Antibody Fv variants against an HTH merR-type domain

The site on this HTH merR-type domain-containing protein asks a binder to handle several kinds of chemistry at once. Its helices place charged and amide side chains beside nonpolar ones, and an adjoining loop exposes backbone groups that need hydrogen-bond partners once water is displaced. Every structure and outcome described here is computed, and none is measured.

Target sequence: MRIGELCAKTGLSKETVRYYERQGLLENIPQPNRSNNYKVYSAVDLQRLNMIKHAKMLGFTLAEIAEVLAVWVDDKFTAEQKQASLRRKLQQLEEKEAALTELRARMKNALNKVGQPCVDAF

Starting antibody Fv: VH: EVQLVQSGAEVKKPGESLKISCKGSGYIFTNYFMGWVRQMPGKGLEWMGIIYPKNSQTRYSPSFQGQVTISADKSITTAYLQWSSLKASDTAMYYCARGLGVIGFSYWGQGTLVTVSS VL: DIVMTQTPLSSPVTLGQPASISCRSSQSLQELFNDIILSWLQQRPGQPPRLLIYDASKRASGVPDRFSGSGAGTDFTLKISRVEAEDVGVYYCMQTEDYPFTFGGGTKVEIK

Folding the sequences together gives this model.
């Protein structure tokens, strides 16, 4: 598919798609003296762009996404290996959630103790 | 453990050809750029170009386009830098580095010293 | 080409004192997604370059926390909060935003 259709299906701008391409996140890198309007993108490129889009929404960095892309879209990995990779990332996200929940509870406790004698509020 | 091991130092005369190598291990060779960097004696770093081994696509710095050839052999996880005719001005240290745009070039080879003199 | 300009060219520093290295790009390196495609490299005497900082501010594995990176747009800074003898070397910024990838000219950090 050409870049116009790819952008319509992903909701990404042409500049964003070209940015990810330059960064090595798609199947090919840009070549000099070629019009991007006539470049043909594969179904794998669409899958990669959708994964990048969704992972960015979940708060992953592009560096983290690059590692997952190598495992997820490569046909030489089994469904079990792909599931294992996703479970590891889910566990990391759950750990971040737990840490944030604890910080939030500590802040609430500190707020409730402000103005009391001998308060150990932060 | 990611390792990049380069071929040994070279002493050459002007006009000779040369092909130096960089063998990568401990990672999926085809998923990362392999870049080449020149450092002339007492000078800074100069990006020469990269290869994407998945499809053998290359990008060269304009200063090196047509001056060198970057290639790779996926079956032995090795990248190459090649001159068809060396000049005395090619005397330098040459590094390979593995990376992607978004992660930078996080692993570097030990360097290959190329000396070109009459 | 994106030109990367480093200052100073040389930074003599007393042991235990801070050092600050500036890098300016000829065009913005910041995209919509808060990923800033700028790296800092350290090259100790006689050694290959080593990645210190990526994404302008993130320390690579094994890099001490006395190294910090900051900046956005066209202006970037590498700071060493307390310079140690092992920090002697040349520091390079590098952009991988667009081809050709380019380095700054380097900043030599040395003990005075």
């Amino acid at each position: 598919m050409r870049i116009g259709e790819l952008c319509a299906k992903t909701g990404l701008s042409k500049e964003t798609v070209r940015y990810y391409e330059r960064q090595g996140l798609l199947e090919n890198i840009p070549q000099p003296n070629r019009s991007n309007n006539y470049k043909v993108y594969s179904a794998v490129d669409l899958q990669r762009l959708n994964m990048i889009k969704h992972a960015k929404m979940l708060g992953f960095t592009l560096a983290e996404i690059a590692e997952v892309l190598a495992v997820w879209v490569d046909d030489k990995f089994t469904a079990e290996q792909k599931q294992a990779s996703l479970r590891r990332k889910l566990q990391q996200l759950e750990e971040k959630e737990a840490a944030l929940t604890e910080l939030r509870a500590r802040m609430k406790n500190a707020l409730n103790k402000v103005g009391q004698p001998c308060v150990d509020a932060f | 453990e990611v390792q990049l091991v380069q071929s040994g130092a070279e002493v050459k005369k002007p006009g000779e050809s040369l092909k130096i190598s960089c063998k990568g291990s401990g990672y999926i060779f085809t998923n990362y750029f392999m870049g080449w960097v020149r450092q002339m004696p007492g000078k800074g770093l100069e990006w020469m170009g990269i290869i994407y081994p998945k499809n053998s696509q290359t990008r060269y710095s304009p200063s090196f386009q047509g001056q060198v050839t970057i290639s790779a052999d996926k079956s032995i996880t090795t990248a190459y830098l090649q001159w068809s005719s060396l000049k005395a001005s090619d005397t330098a240290m040459y590094y390979c580095a593995r990376g992607l745009g978004v992660i930078g070039f996080s692993y570097w080879g030990q360097g290959t010293l190329v000396t070109v003199s009459s | 080409d994106i030109v990367m300009t480093q200052t100073p060219l040389s930074s003599p520093v007393t042991l235990g004192q801070p050092a600050s290295i500036s890098c300016r790009s000829s065009q913005s390196l910041q995209e919509l997604f808060n990923d800033i495609i700028l790296s800092w490299l350290q090259q100790r005497p006689g050694q290959p370059p080593r990645l210190l900082i990526y994404d302008a501010s993130k320390r690579a594995s094994g890099v001490p926390d006395r190294f910090s990176g900051s900046g956005a747009g066209t202006d970037f800074t590498l700071k060493i909060s307390r310079v140690e003898a092992e920090d002697v070397g040349v520091y390079y910024c590098m952009q991988t935003e667009d081809y050709p990838f380019t380095f700054g000219g380097g900043t030599k950090v040395e003990i005075k």

Residues are numbered sequentially along each chain, not by an antibody scheme. Each variant is made from the current lead and compared with it, beginning with the starting design.

The first variant changes heavy-chain valine 102 to proline in CDR-H3. The valine lies against target Gln23, Leu25, Leu62 and Ala63, and its backbone hydrogen-bonds to Gln23. Predicted affinity is higher, and this variant becomes the current lead. Proline gives up that bond and the Leu25 contact but reaches target Ala66. Elsewhere, heavy-chain Tyr32 meets target Ala70, hydrogen bonds form to target Gln31 and Tyr19, and a contact with target Phe77 disappears. The ring probably stiffens the loop in a shape that suits this largely nonpolar patch.

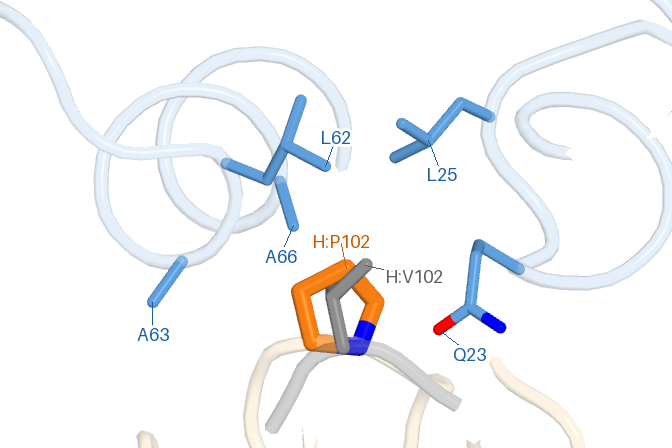
Heavy-chain valine 102 (gray) to proline (orange), with target Gln23, Leu25, Leu62, Ala63 and Ala66 in blue. Dashes in these pictures mark polar contacts in a single prediction; some don't hold up in repeat predictions, and the text doesn't count them.

In CDR-H2, the edit is heavy-chain glutamine 57 to asparagine. The glutamine rests on target Asn28 and Ile29, hydrogen-bonding to the former and to the backbone of the latter. The result is a predicted loss of affinity. Asparagine keeps the Asn28 bond and still touches Ile29, but the backbone bond is gone. Being one methylene shorter, it likely cannot reach both partners.

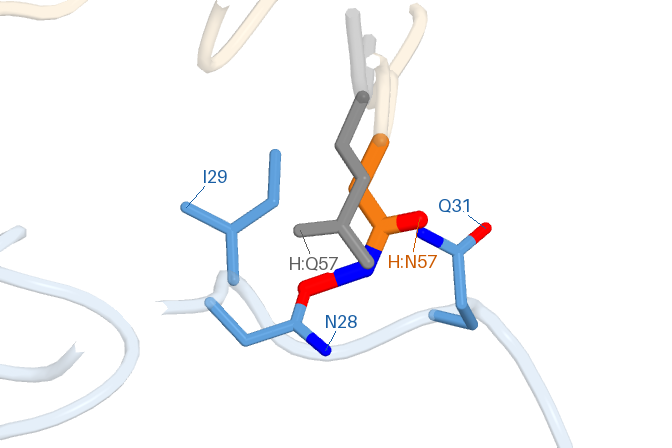
Heavy-chain glutamine 57 to asparagine, with target Asn28, Ile29 and Gln31.

A nearby edit takes heavy-chain asparagine 55 to leucine, replacing an amide that hydrogen-bonds to target Asn28 and the backbone of Glu27. Modelled binding holds, and the current lead is kept. Leucine only grazes those residues, while heavy-chain Tyr52 gains a bond to the target Gly24 backbone and a contact with Ile29. These gains may offset the lost bonds.

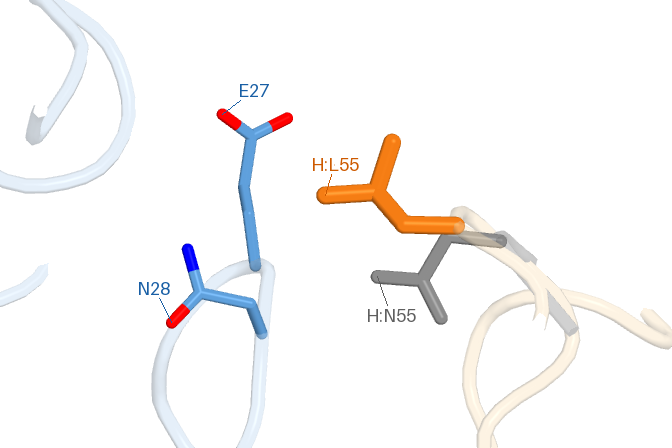
Heavy-chain asparagine 55 to leucine, with target Glu27 and Asn28.

Back in CDR-H3, a variant changes heavy-chain proline 102 to phenylalanine. The proline sits among target Gln23, Leu62, Ala63 and Ala66. This edit appears to compromise predicted binding severely. No reliable arrangement of the complex emerges, so new contacts cannot be described. A space that accepts valine or proline is plausibly too small for a phenyl ring.

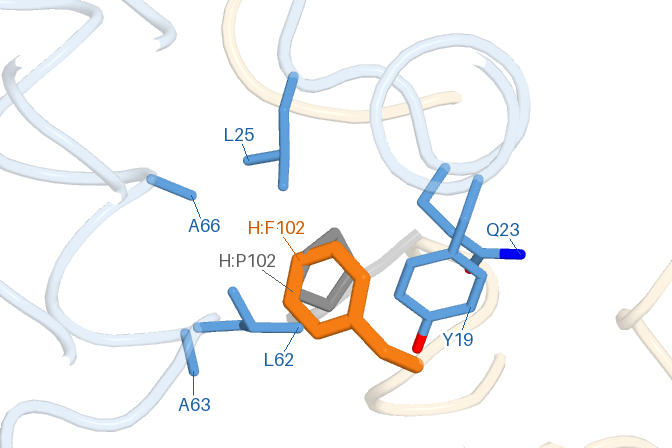
Heavy-chain proline 102 to phenylalanine, with target Tyr19, Gln23, Leu25, Leu62, Ala63 and Ala66.

In CDR-L1, the edit is light-chain glutamate 31 to phenylalanine. The glutamate has no consistent target contact in the current lead. Computed binding comes out about equal, and the edit is not carried forward. The ring settles against target Thr16 and Tyr19. Light-chain Phe33 loses its hold on target Lys56 as light-chain Asn34 bonds to it, and light-chain Glu97 gains a salt bridge to target Arg22. The loop seems to exchange contacts with little net benefit.

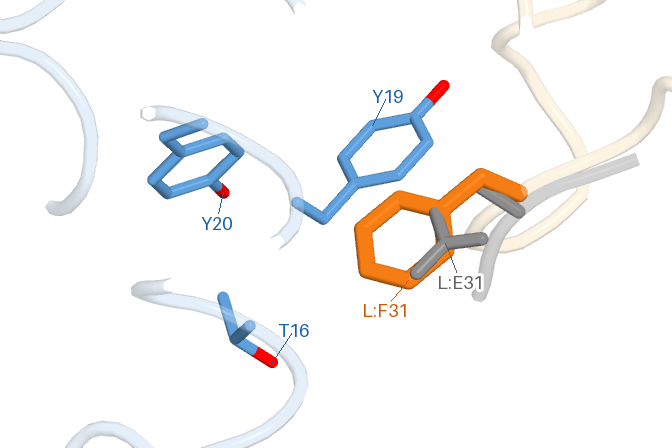
Light-chain glutamate 31 to phenylalanine, with target Thr16, Tyr19 and Tyr20.

The next variant changes light-chain aspartate 98 to isoleucine in CDR-L3. The aspartate lies against target Arg22 and forms a salt bridge with it. With this edit, the antibody is expected to bind worse. Isoleucine hardly reaches the arginine, and light-chain Glu97 loses its hydrogen bond to target Tyr19. Removal of the charge pair is the likely cost.

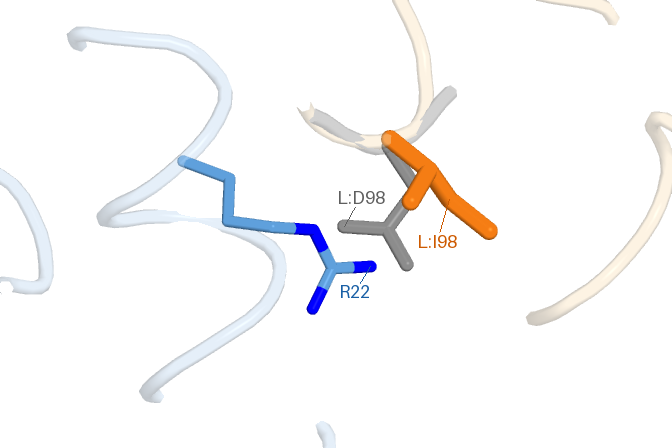
Light-chain aspartate 98 to isoleucine, with target Arg22.

Another variant takes heavy-chain glycine 101 to tyrosine in CDR-H3. The glycine shares a backbone-to-backbone hydrogen bond with target Gln23. Predicted affinity is far lower than for the current lead. The antibody cannot be placed on the target with confidence. The two backbones approach closely here, which probably leaves no room for a large aromatic group.

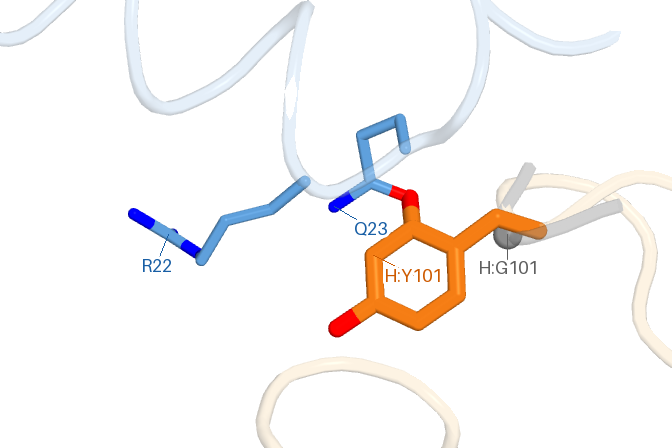
Heavy-chain glycine 101 to tyrosine, with target Arg22 and Gln23.

Changing light-chain aspartate 98 to lysine reverses the charge on the residue paired with target Arg22. The prediction is a loss of affinity. Lysine makes only glancing contact with the arginine, and other contacts are unchanged. Since both a neutral and a positive replacement fall short, the negative charge appears to be what matters.

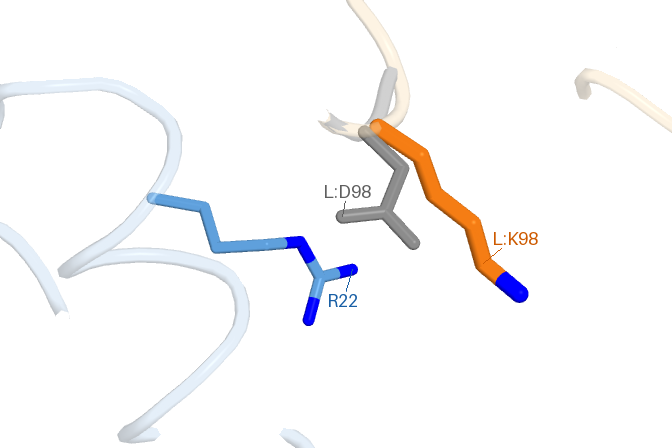
Light-chain aspartate 98 to lysine, with target Arg22.

One position along, the edit is light-chain tyrosine 99 to alanine. The tyrosine leans on target Arg22 and hydrogen-bonds to its backbone. Modelled binding worsens greatly. Alanine makes no lasting contact, and heavy-chain Phe33, Tyr52 and Asn55 each lose an interaction with the target loop, although a few contacts appear elsewhere. The tyrosine may therefore help seat the neighbouring heavy chain as well.

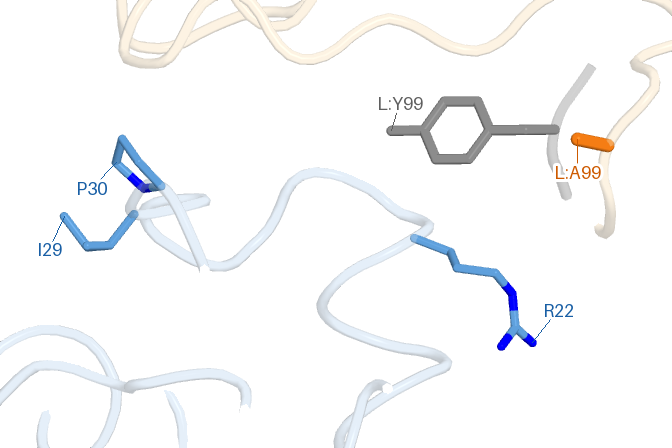
Light-chain tyrosine 99 to alanine, with target Arg22, Ile29 and Pro30.

Light-chain tyrosine 99 to arginine puts a long hydrogen-bond donor in place of the same ring against target Arg22. In the prediction, this appears to weaken binding sharply. The new side chain only brushes Arg22, and heavy-chain Phe33 comes away from target Gln23, Gly24 and Ile29. Gains elsewhere, including a salt bridge from heavy-chain Lys54 to target Glu27, do not compensate. Length seems no substitute for the ring, and repulsion between the arginines may add to the cost.

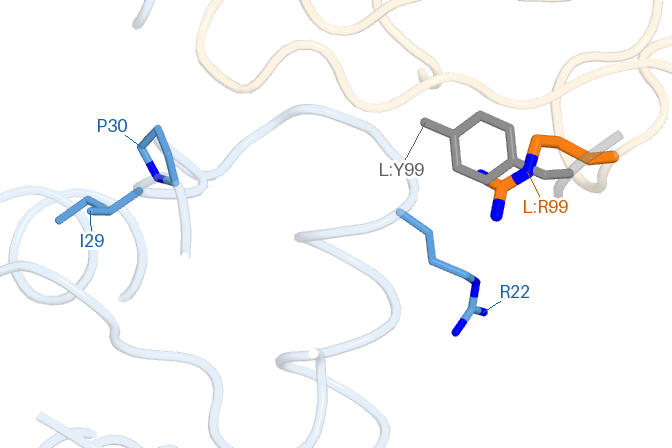
Light-chain tyrosine 99 to arginine, with target Arg22, Ile29 and Pro30.

The next edit is heavy-chain glycine 101 to proline, at the residue whose backbone bonds to that of target Gln23. Computed binding comes out stronger, and this variant becomes the current lead. Proline has no amide hydrogen to donate, and it rests against Gln23 without the bond. Light-chain Tyr99 gains contact with target Pro30, while heavy-chain Phe33, Tyr52 and Leu100 each give up an interaction. A compact ring apparently fits where tyrosine does not, and adjacent prolines may hold CDR-H3 near its bound shape.

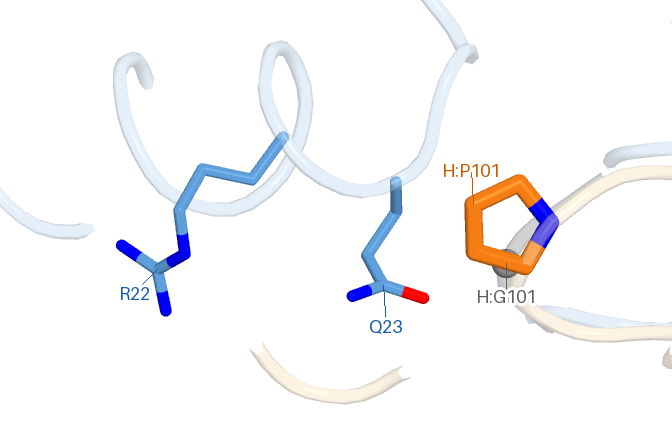
Heavy-chain glycine 101 to proline, with target Arg22 and Gln23.

In CDR-L3, a variant changes light-chain glutamate 97 to phenylalanine. The glutamate hydrogen-bonds to target Tyr19 through its side chain and to Gln23 through its backbone. The antibody is expected to bind better, and the edit joins the current lead. Phenylalanine lies against Tyr19, and its backbone bonds to both target Arg22 and Gln23. Heavy-chain Leu100 also reaches target Ala66 and Ala70, while light-chain Phe33 leaves target Tyr20. Covering the tyrosine ring is probably worth more than a hydrogen bond that competes with water.

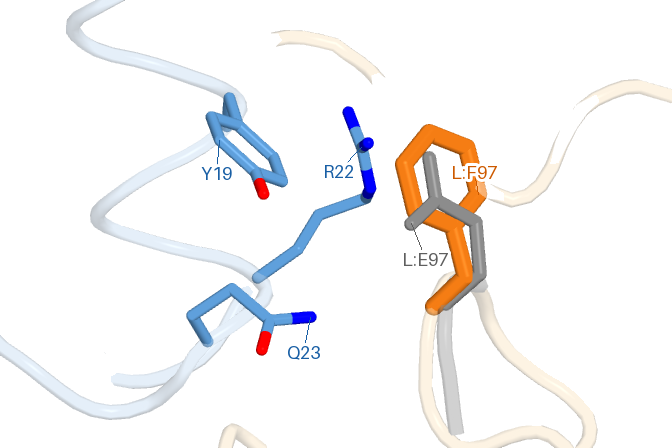
Light-chain glutamate 97 to phenylalanine, with target Tyr19, Arg22 and Gln23.

Light-chain tyrosine 99 to proline replaces a residue that now touches target Arg22 and Pro30 and bonds to the Arg22 backbone. Predicted affinity is lower than for the current lead. Proline keeps only a faint contact with Arg22, and heavy-chain Leu100 loses target Ala70. Like the other replacements here, it presumably lacks the combination of a broad ring and a well-placed hydroxyl.

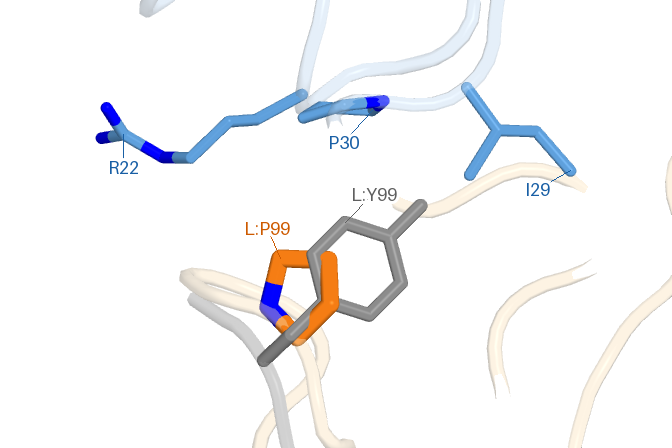
Light-chain tyrosine 99 to proline, with target Arg22, Ile29 and Pro30.

Light-chain phenylalanine 97 to leucine swaps the ring lying on target Tyr19 for a branched aliphatic group. Modelled binding holds, and phenylalanine stays in the current lead. Leucine still covers Tyr19 and keeps the backbone bond to target Gln23, though not to Arg22. Light-chain Asp55 and Lys58 gain polar contacts with target Thr61 and Glu64, respectively. This suggests that nonpolar surface matters more here than aromaticity.

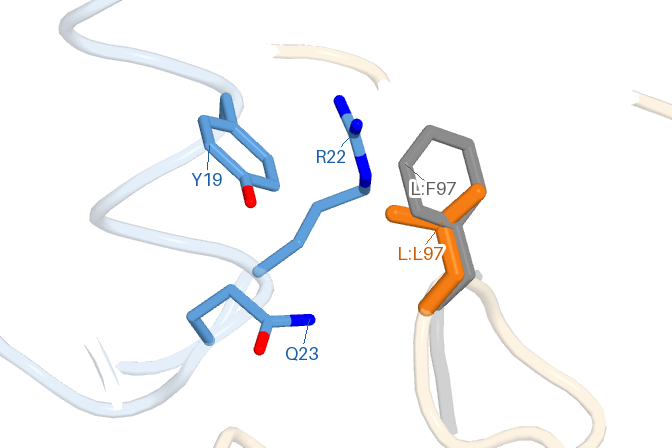
Light-chain phenylalanine 97 to leucine, with target Tyr19, Arg22 and Gln23.

The best design overall combines heavy-chain valine 102 to proline, heavy-chain glycine 101 to proline and light-chain glutamate 97 to phenylalanine. It is predicted to bind far better than the starting design, and its interface is modelled with confidence.

Final sequence: VH: EVQLVQSGAEVKKPGESLKISCKGSGYIFTNYFMGWVRQMPGKGLEWMGIIYPKNSQTRYSPSFQGQVTISADKSITTAYLQWSSLKASDTAMYYCARGLPPIGFSYWGQGTLVTVSS VL: DIVMTQTPLSSPVTLGQPASISCRSSQSLQELFNDIILSWLQQRPGQPPRLLIYDASKRASGVPDRFSGSGAGTDFTLKISRVEAEDVGVYYCMQTFDYPFTFGGGTKVEIK

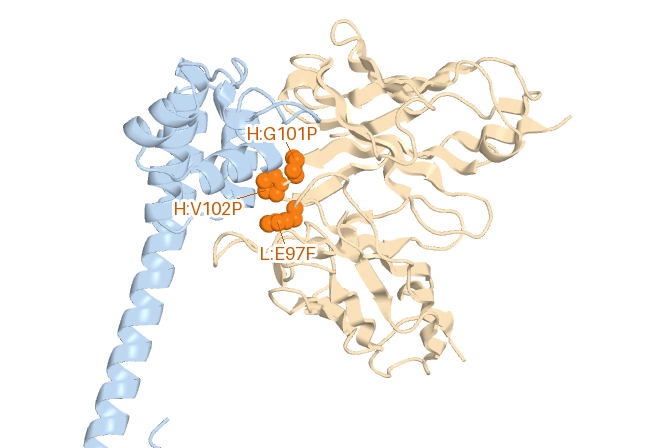
The whole final complex, with the target in pale blue, the antibody in pale orange and the side chains that differ from the start as orange spheres.

The predictions favor a binder that closes around target Tyr19, Arg22 and Gln23 and the nearby patch of Leu62, Ala63 and Ala66. Heavy-chain positions 101 and 102 do best with compact, rigid prolines. The light chain does best with a sizeable nonpolar residue such as phenylalanine or leucine at 97, a negatively charged aspartate at 98 and a tyrosine at 99. Along the target loop, heavy-chain position 57 benefits from the reach of glutamine, whereas heavy-chain 55 and light-chain 31 each tolerate the nonpolar replacement tried without a clear gain. The predictions argue against shortening heavy-chain Gln57 or removing the charge of light-chain Asp98, and most strongly against placing bulky aromatics at heavy-chain 101 or 102 or replacing light-chain Tyr99.